This post follows an antibody Fv as it changes, mutation by mutation, against an anti-sigma factor antagonist from Spirochaetota, a type of protein that helps bacteria control gene expression. All structures here are modelled, and whether a mutation strengthens, weakens or preserves binding is a computed judgement, not a measurement.

Target: MEYHIEERKDVIIIYCQERLDINSSWSLEEEVMEKIDKNFKYFVFEFTNTQYISSSGIRVIVSTHNKLKSRGGALYLANPSDSVRVILKLVELEGILNIVDSLETALNAINEKRK

Starting design, heavy then light: VH: DVQLQESGPSLVKPSQTLSLTCSVTGDSITDSSWSWIRKFPGNRLEYMGFVDEWGDTYYNPSLKSRISITRDTSKNQYYLDLNSVTTEDTATYYCANRRKGYWGQGTLVTVSA VL: DIVLTQSPATLSVTPGNSVSLSCRASQSVSKFLHWYQQKSHESPRLLIKYASELESGIPSRFSGSGSGTDFTLSINSVETEDFGMYFCQQSAQPRTTFGGGTKLEIK

Modelled complex:
């Protein structure tokens, strides 16, 4: 149930599991909040292996996005699968969230935001 | 700074409903999750439940059929209703932020005939 | 439910000495274990979050360690203001629970 987390300077990259269900979404939120408490404000959720997001997962994503935005930071969603993209479109979040097609694109966007 | 203040009756009769209000200042209740916790005589703490940013609730299973947590976003308040109380519900009741160290002062509620 | 067992139930100490308080979880809570202090007639005060992170404004004589199931709160050189109850709390699951507490009292 532990997430693989990579720290690159001031960026937290969380490699999400196949399913963001109720329990894994709770764990994701706890990991995010611990890092926010340590003053990280740039996050990437790496969705390469993620095929399903529950309503709980959507709420964690939205909450994380809003919290980071209010602190002058950002959340990027990298490499969403087709099924994840459909879910995000259905809940009308595709135009609101920072969705990118690679981890490198997310890191480059964060680098530009820092300027 | 965030401040929480409990308010409500200090004495409730058995079989009645215990109703408390938590008034929150310095933060919007829609931006976080907010809890009710109680402390029994003898220093045992019990987590009662919370209401999240979307107004959805979690209740401790031991209280499941008796507890209701609601909120009024226009007043920036959230509420505890505990039905069918007994003397076993005598405790100090706290409202608190679910994740941060913000707690109210606590209010003692005695359930007595 | 995740049961948190605190020991000892009561700990008597002379001011100036150091103490350690134990919290053991019935299953892994990872690092999601927090410590509170509660003095008589006061609300609980958060001391340590995420097993080892000192809360802002808390004296550095408090420290936390552990991960998984075994956790320790340490107080280096106990002061008279430190006497009271100490509780651990886990947030690893939605069913958040508290330990039974340790009373720290003057010897």
């Amino acid at each position: 149930m532990e997430y693989h987390i990579e720290e690159r300077k001031d960026v937290i990259i969380i490699y999400c599991q196949e399913r963001l269900d109720i329990n894994s979404s709770w764990s994701l939120e706890e990991e995010v909040m611990e890092k926010i408490d340590k003053n990280f404000k740039y996050f990437v959720f790496e969705f390469t292996n993620t095929q399903y997001i529950s309503s709980s997962g959507i709420r964690v994503i939205v909450s994380t996005h809003n919290k980071l935005k209010s602190r002058g930071g950002a959340l990027y969603l990298a490499n969403p699968s087709d099924s994840v993209r459909v879910i995000l479109k259905l809940v009308e979040l595709e135009g609101i969230l920072n969705i990118v097609d690679s981890l490198e694109t997310a890191l480059n966007a964060i680098n530009e935001k820092r300027k | 700074d965030v401040q929480l203040q409990e308010s409500g009756p200090s004495l409730v009769k058995p079989s009645q409903t215990l109703s408390l209000t938590c008034s929150v200042t310095g933060d919007s209740i829609t931006d976080s999750s907010w809890s009710w916790i109680r402390k029994f005589p003898g220093n045992r703490l019990e987590y009662m439940g919370f209401v999240d940013e979307w107004g959805d609730t979690y209740y401790n299973p031991s209280l499941k059929s008796r507890i209701s947590i609601t909120r009024d976003t226009s007043k920036n308040q959230y509420y505890l209703d505990l039905n069918s109380v007994t003397t076993e519900d005598t405790a100090t009741y706290y409202c608190a932020n679910r994740r941060k160290g913000y707690w109210g002062q606590g209010t003692l509620v005695t359930v007595s005939a | 439910d995740i049961v948190l067992t605190q020991s000892p139930a009561t700990l008597s100490v002379t001011p100036g000495n150091s103490v350690s308080l134990s919290c053991r979880a019935s299953q892994s809570v990872s690092k999601f274990l927090h410590w509170y202090q509660q003095k008589s007639h006061e609300s609980p005060r958060l001391l340590i979050k995420y097993a080892s992170e000192l809360e802002s404004g808390i004296p550095s004589r408090f420290s936390g360690s552990g991960s998984g199931t075994d956790f320790t709160l340490s107080i280096n050189s106990v002061e008279t203001e430190d006497f009271g109850m100490y509780f651990c709390q886990q947030s690893a699951q939605p069913r958040t629970t508290f330990g039974g507490g340790t009373k720290l009292e003057i010897k």

Residues are numbered sequentially along each chain. The modelled site is mostly helical, with target Trp26 among acidic residues (Glu29, Glu30, Glu31, Glu34, Asp37) and basic Arg59 and Lys67 nearby. In the starting design, heavy Phe50 and Arg98 and light Pro94 pack against Trp26. Heavy Arg98 and Arg99 pair with the glutamates, heavy Asp52 and Asp56 pair with Arg59, and heavy Trp54 covers Arg59 and Ser63. The light chain reaches Glu34, Asp37 and Lys38. This design is the first baseline; a mutant replaces it only if predicted to bind better.

Problem: Hypothetically, would heavy Arg99His, in CDR-H3, make this binder worse at binding the target or better?

Solution: Neither, by prediction; the baseline stays. Arg99 packs on target Glu29 and Met33 and forms salt bridges with Glu29 and Glu30. His99 keeps the packing and hydrogen-bonds to Glu29, which may make up for the lost charge pairing. Heavy Glu53 also gains a hydrogen bond to Ser63.

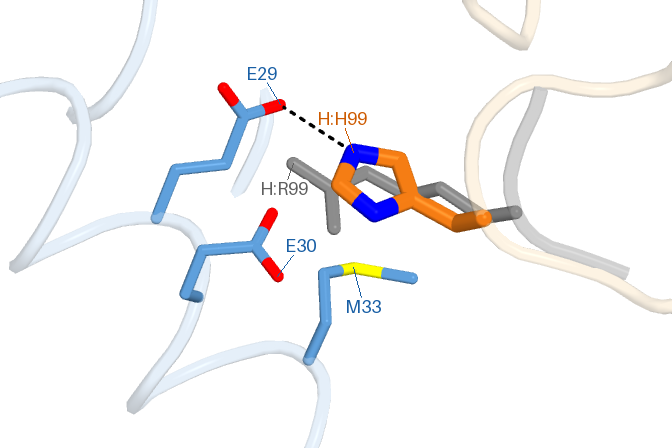
Heavy Arg99His near target Glu29, Glu30 and Met33, with the old side chain in gray, the new one in orange and the target in blue. These views use one predicted model apiece and draw its polar contacts as dashes; the description keeps to bonds found in a majority of the models.

Problem: What happens to binding of the target when the binder carries heavy Glu53Tyr (CDR-H2) and light Lys31Tyr (CDR-L1)?

Solution: Binding probably deteriorates, and by a lot, so the baseline stays. Glu53 forms a salt bridge with target Lys67, though it also sits near like-charged Glu29, while Lys31 packs on Glu34. The model can't place the mutant reliably, so its new contacts are unknown. Losing two charged side chains may contribute, but the mutations aren't separated.

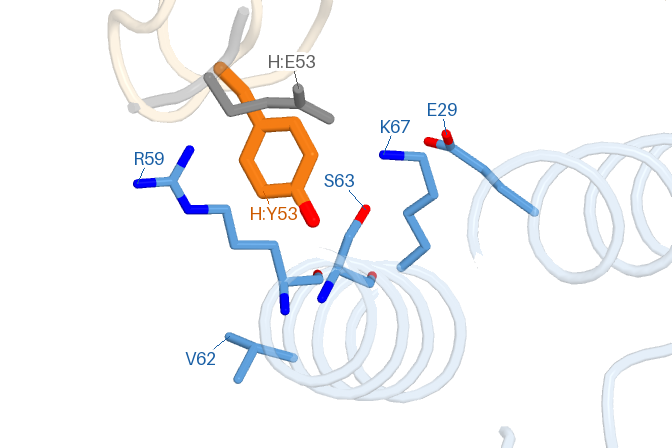
Heavy Glu53Tyr, the variant laid onto the baseline's pose, near target Glu29, Arg59, Val62, Ser63 and Lys67.

Problem: Does pairing heavy Ser33His (CDR-H1) with light Ser30Asn (CDR-L1) reduce binding to the target?

Solution: No, the prediction is that it increases it, and both mutations carry forward into a new baseline. Ser33 has no lasting contact, whereas His33 packs on target Trp26. Ser30 only grazes Glu2, whereas Asn30 hydrogen-bonds to Tyr3. Heavy Glu53 gains a hydrogen bond to Ser63, although heavy Arg98 loses its salt bridge with Glu29. The added aromatic and polar contacts plausibly help, but their shares are unknown.

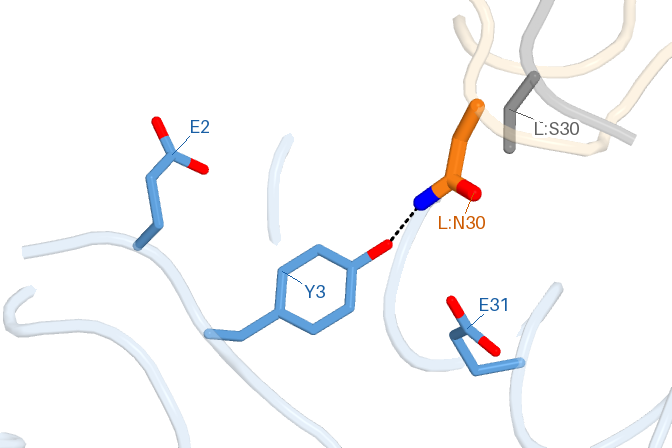
Light Ser30Asn near target Glu2, Tyr3 and Glu31.

Problem: Say what heavy Glu53Thr (CDR-H2), light Ala92Val and light Gln93Met (both CDR-L3) do together to the interaction with the target.

Solution: They are predicted to loosen it greatly, and the baseline stays. Glu53 hydrogen-bonds to target Ser63; Thr53 just brushes it. The backbone of Gln93 hydrogen-bonds to Trp26, a bond missing with Met93. Val92 gives up Ala92's slight touch on Trp26 and Ser27. Light Asn30 and Lys49 also lose polar contacts, so the damage may reflect weaker polar bonding overall.

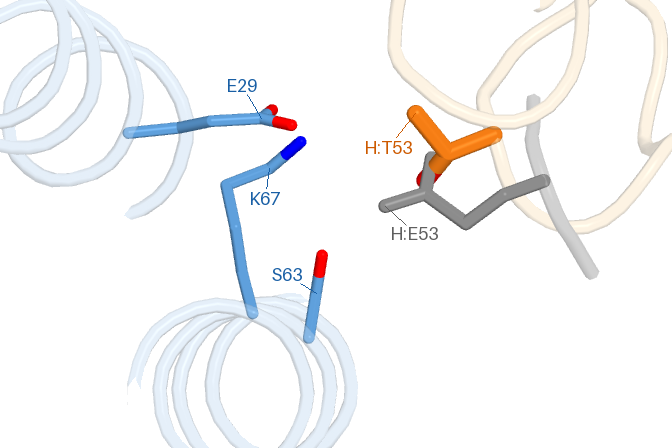
Heavy Glu53Thr near target Glu29, Ser63 and Lys67.

Problem: Hypothetically, would heavy Arg99Tyr (CDR-H3) with light Phe32Tyr (CDR-L1) make this binder worse at binding the target or better?

Solution: Worse, by prediction, so the baseline stays. Tyr99 swaps Arg99's salt bridges with target Glu29 and Glu30 for packing and a hydrogen bond to Glu29. Tyr32 keeps Phe32's packing on Glu30 and Glu31, and adds contact with Ser27 and a hydrogen bond to Glu31. The local picture looks healthy, so the contacts don't clearly explain the decline. Light Asn30's bond to Tyr3 does disappear.

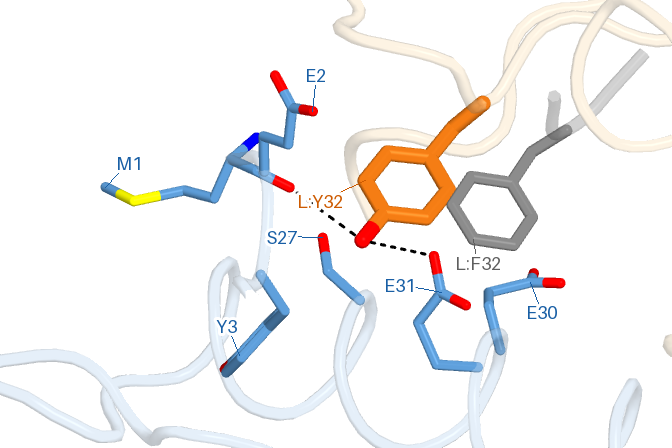
Light Phe32Tyr near target Met1, Glu2, Tyr3, Ser27, Glu30 and Glu31.

Problem: What happens to binding of the target when the binder carries heavy Glu53Gln with light Tyr50Gln and Glu53Val, all in second CDR loops?

Solution: Binding probably deteriorates sharply; the baseline stays. Heavy Gln53 loses the hydrogen bond to target Ser63. Light Gln50 trades Tyr50's packing on Glu34 for a hydrogen bond to Glu31. Light Val53 drops a salt bridge with Lys38, but also escapes like-charged Glu34 and Asp37. Heavy Arg99 loses its hold on Glu29 too. Fewer charge pairs may be part of the cause.

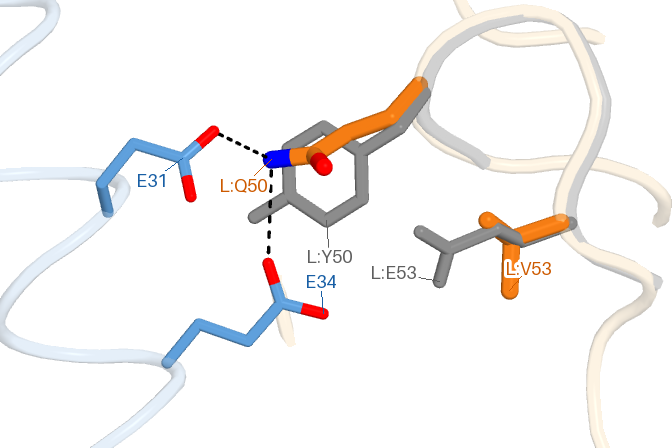
Light Tyr50Gln and Glu53Val, the old binder laid onto the new pose, near target Glu31 and Glu34.

Problem: Does the CDR-H2 trio heavy Glu53Ser, Trp54Asp and Asp56Trp reduce binding to the target?

Solution: Yes, it is predicted to reduce it, and the baseline stays. Trp54 packs on target Arg59 and Val62, but Asp54 only skims Ser63 and Asn66. Trp56 still packs on Arg59 without Asp56's salt bridge, and Ser53 loses Glu53's hydrogen bond to Ser63. Moving the aromatic ring from position 54 to 56 apparently doesn't compensate, though the three effects can't be separated.

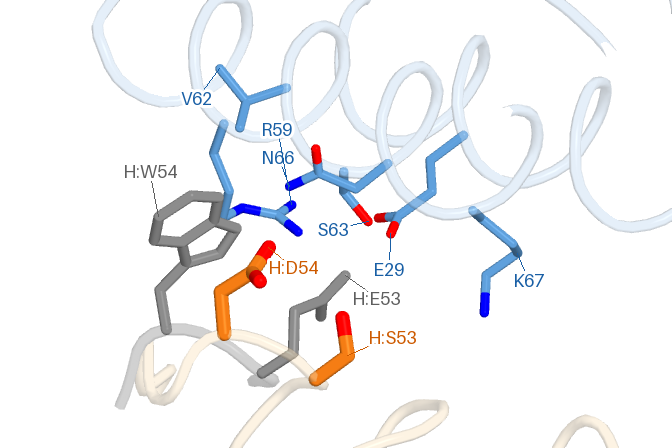
Heavy Trp54Asp and Glu53Ser near target Glu29, Arg59, Val62, Ser63, Asn66 and Lys67.

Problem: Say what light Ser91Phe, in CDR-L3, does to the interaction with the target.

Solution: Nothing notable is predicted; the interaction holds and the baseline stays. Ser91 makes a backbone hydrogen bond to target Trp26 and another hydrogen bond to Glu30. Phe91 has neither, but packs on Glu30. That larger contact surface may offset the lost polar bonds, along with the loss of light Lys49's salt bridge to Asp37.

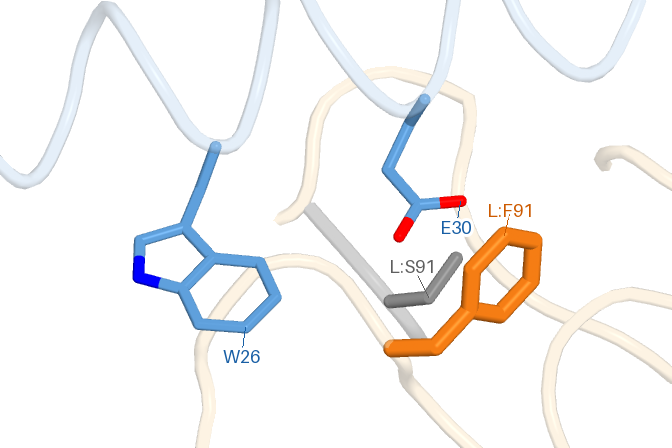
Light Ser91Phe near target Trp26 and Glu30.

Problem: Hypothetically, would heavy Trp54Glu, a lone mutation in CDR-H2, make this binder worse at binding the target or better?

Solution: Worse, and far worse by prediction; the baseline stays. Trp54 packs on target Arg59 and Val62, while Glu54 scarcely meets Arg59 and forms no salt bridge with it. Heavy Glu53 also loses its hydrogen bond to Ser63. The likely reason is that a charged chain can't replace the broad nonpolar surface of tryptophan.

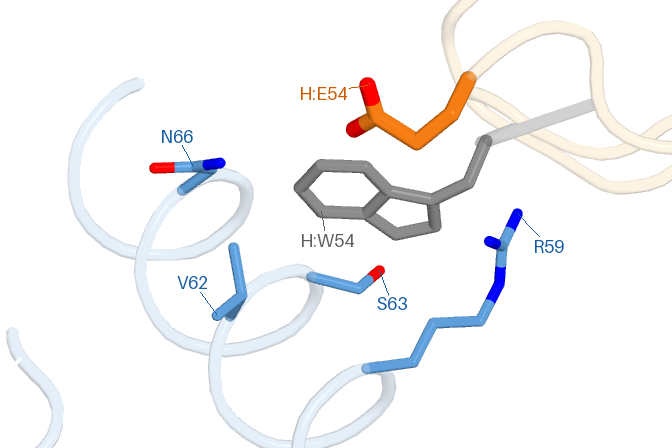
Heavy Trp54Glu near target Arg59, Val62, Ser63 and Asn66.

Problem: What happens to binding of the target when the binder carries heavy Trp54Phe (CDR-H2), heavy Arg99Trp (CDR-H3) and light Glu53Thr (CDR-L2)?

Solution: Binding probably improves, and all three mutations enter the new baseline. Phe54 still packs on target Arg59 and Val62, and adds Ser63. Trp99 keeps the packing on Glu29 and Met33 without Arg99's salt bridges, while heavy Arg98 regains one with Glu29. Thr53 gives up a salt bridge with Lys38 but removes negative charge near Glu34 and Asp37, which may help. No single mutation can claim the gain.

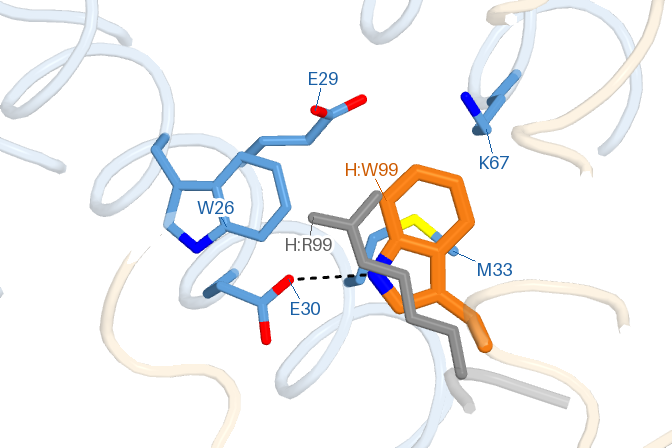
Heavy Arg99Trp near target Trp26, Glu29, Glu30, Met33 and Lys67.

Problem: Does combining heavy Arg98Leu (CDR-H3) with light Phe32Tyr (CDR-L1) and Ser91Tyr (CDR-L3) reduce binding to the target?

Solution: Yes, by a wide margin in the prediction, so the baseline stays. Arg98 packs on target Trp26 and pairs with Glu29 and Glu30; Phe32 packs on Glu30 and Glu31; Ser91 hydrogen-bonds to Trp26 and Glu30. The mutant's pose is too uncertain to show what replaces them. Leucine can't form Arg98's salt bridges, which may matter here.

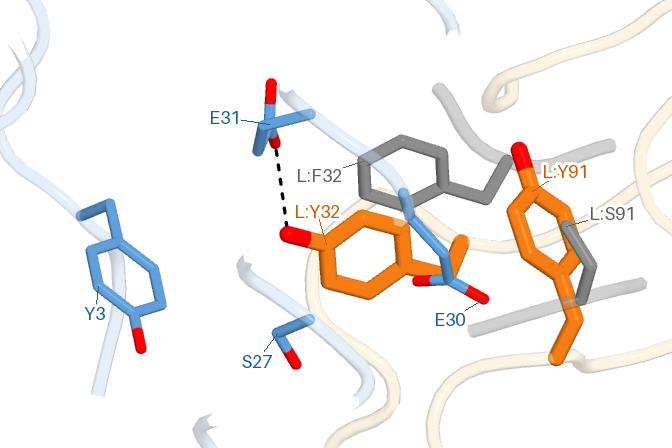
Light Phe32Tyr and Ser91Tyr near target Tyr3, Ser27, Glu30 and Glu31.

Problem: Say what heavy Phe50Lys (CDR-H2), light Ser91Asp and light Ala92Ile (both CDR-L3) do to the interaction with the target.

Solution: They are predicted to loosen it severely; the baseline stays. Phe50 packs on target Trp26, and Ser91 hydrogen-bonds to Trp26 and Glu30, while Ala92 makes only light contact. Again the model offers no dependable placement. One plausible problem is Asp91, which would bring negative charge towards Glu30, but the set doesn't isolate it.

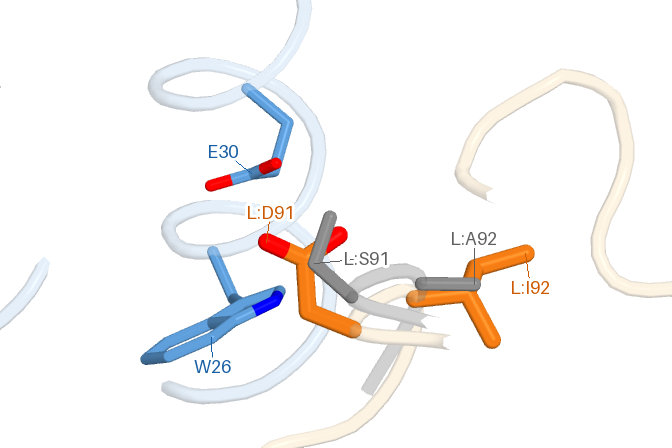
Light Ala92Ile and Ser91Asp, the variant laid onto the baseline's pose, near target Trp26 and Glu30.

Problem: Hypothetically, would heavy Gly101Phe, a lone mutation in CDR-H3, make this binder worse at binding the target or better?

Solution: Better, by prediction, and Phe101 joins the baseline. Neither Gly101 nor Phe101 has a steady contact with the target, and the one listed change is a loss: heavy Phe54 no longer packs on Ser63. The contacts therefore don't explain the gain.

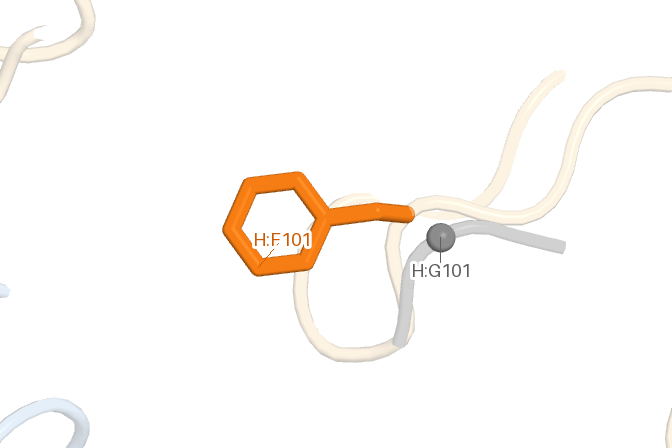
Heavy Gly101Phe, with no target residue close enough to be drawn.

Problem: What happens to binding of the target when the binder carries heavy Phe54Glu (CDR-H2), heavy Arg98Glu (CDR-H3) and light Ser91Val (CDR-L3)?

Solution: Binding probably deteriorates, and the baseline stays. The binder settles in a different pose, where Glu54 pairs with target Arg19 and contacts Tyr52, and Glu98 pairs with Arg59. Val91 makes only faint contact with Arg59 and Val62. Glu98 reverses the charge that had paired with Glu29 and Glu30, which may help drive the binder off its original site.

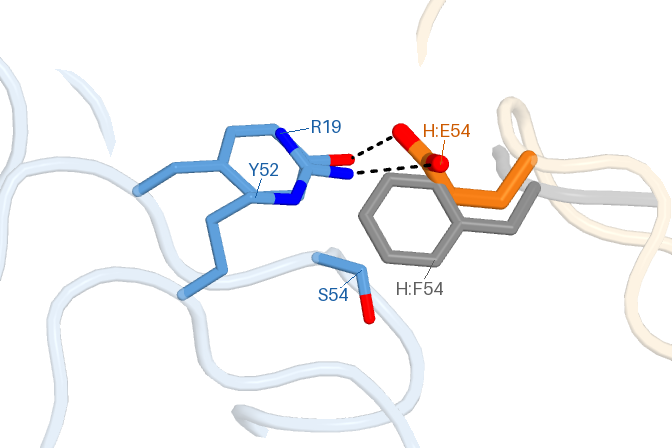
Heavy Phe54Glu, the old binder laid onto the new pose, near target Arg19, Tyr52 and Ser54.

Problem: Does the light-chain set Phe32Lys (CDR-L1), Ser91Leu and Pro94Ile (both CDR-L3) reduce binding to the target?

Solution: Yes, a reduction is predicted, so the baseline stays. Lys32 gains a salt bridge with target Glu31, Leu91 keeps the backbone bond to Trp26 and packs on Glu30, and Ile94 adds contacts with Ile22 and Asn23. Yet light Lys31 loses its salt bridge with Glu31 and its packing on Glu34. Two nearby lysines may compete for the same acidic patch.

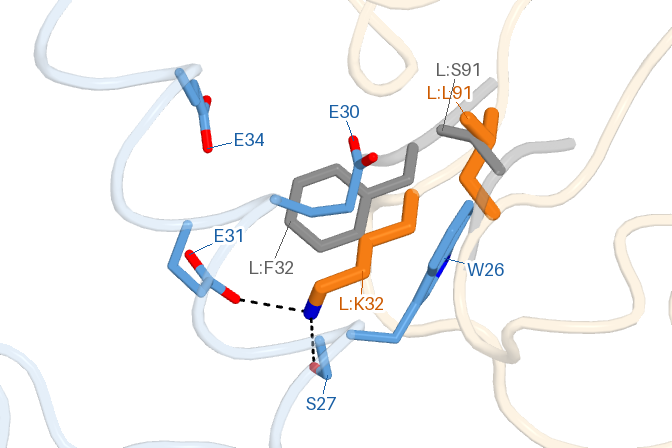
Light Phe32Lys and Ser91Leu near target Trp26, Ser27, Glu30, Glu31 and Glu34.

Problem: Say what heavy Asp31Asn (CDR-H1), Asp52Asn and Phe54Trp (both CDR-H2) do to the interaction with the target.

Solution: Nothing notable is predicted; the interaction holds and the baseline stays. Asn52 loses Asp52's packing and salt bridge with target Arg59, and Asn31 loses a faint touch on Lys67. Trp54 retains the packing on Arg59 and Val62 and adds a hydrogen bond to Ser63, which may balance the loss.

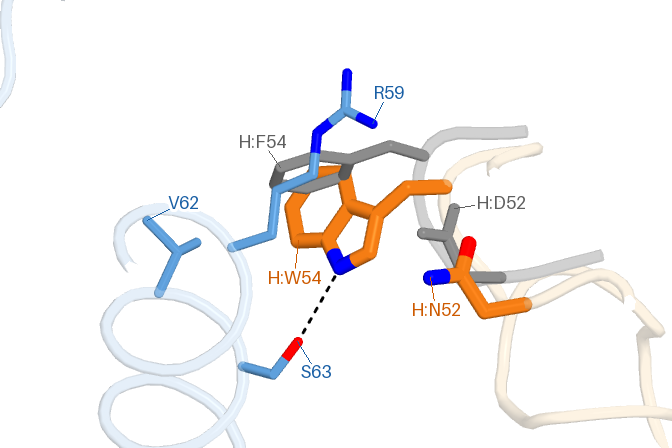
Heavy Phe54Trp and Asp52Asn near target Arg59, Val62 and Ser63.

Problem: Hypothetically, would heavy Phe50Trp (CDR-H2), light Lys49Arg (framework) and light Pro94Lys (CDR-L3) make this binder worse at binding the target or better?

Solution: Worse, by prediction; the baseline stays. Trp50 still packs on target Trp26, and Arg49 keeps the salt bridge with Asp37 but not the packing. Lys94 packs on Ile22 and Trp26, while light Gln93 loses its backbone bond to Trp26. Those small losses may add up, but no one mutation is singled out.

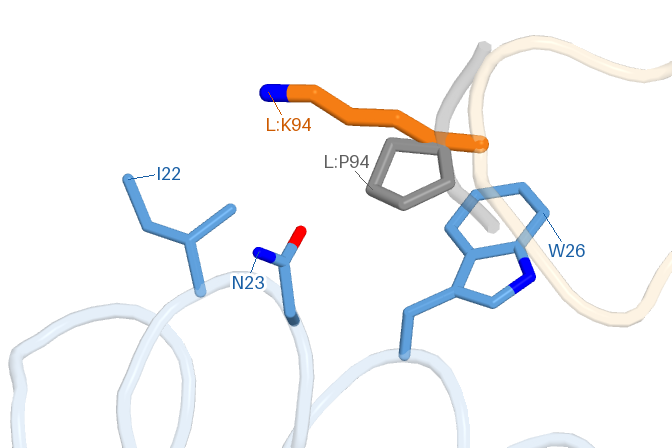
Light Pro94Lys near target Ile22, Asn23 and Trp26.

The overall best is therefore the baseline set by Gly101Phe. It carries heavy His33, Phe54, Trp99 and Phe101 with light Asn30 and Thr53, and is predicted to bind far better than the start.

Final design, heavy then light: VH: DVQLQESGPSLVKPSQTLSLTCSVTGDSITDSHWSWIRKFPGNRLEYMGFVDEFGDTYYNPSLKSRISITRDTSKNQYYLDLNSVTTEDTATYYCANRWKFYWGQGTLVTVSA VL: DIVLTQSPATLSVTPGNSVSLSCRASQSVNKFLHWYQQKSHESPRLLIKYASTLESGIPSRFSGSGSGTDFTLSINSVETEDFGMYFCQQSAQPRTTFGGGTKLEIK

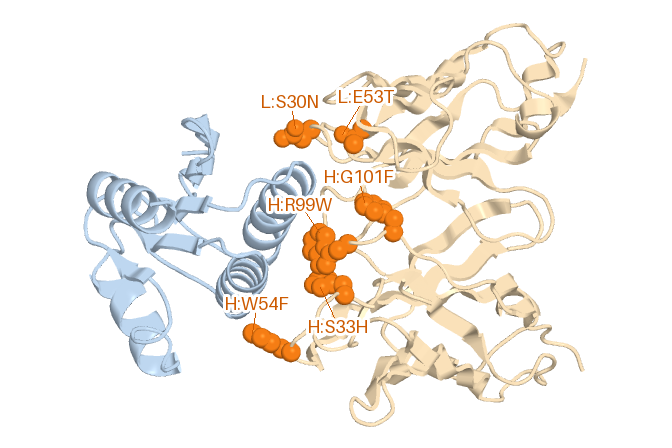
The whole final complex, with the target in pale blue, the binder in pale orange and the side chains that differ from the start as orange spheres.

What does this target want from a binder? The predictions favor an aromatic residue at heavy position 54, packed on target Arg59 and Val62: Phe and Trp both serve, while acidic replacements lose, once as a lone mutation. Around target Trp26, they favor keeping heavy Phe50 and light Pro94, with His33 a promising addition. Heavy Arg98 suits the glutamates, and the sets that replace it lose. Heavy 99 is more forgiving: His holds level, and Trp belongs to a winning set.

On the light chain, Lys31 and Lys49 suit the acidic patch, and Phe32 and Tyr50 are best left alone, though their replacements were only tried in groups. Position 91 tolerates Phe, but Asp, Tyr, Val and Leu all appear in losing sets. Heavy Glu53 also looks worth keeping, with the same caution. Salt bridges aren't all essential: the set without heavy Asp52's holds level. And Phe101 is a reminder that a predicted gain can come without any visible contact.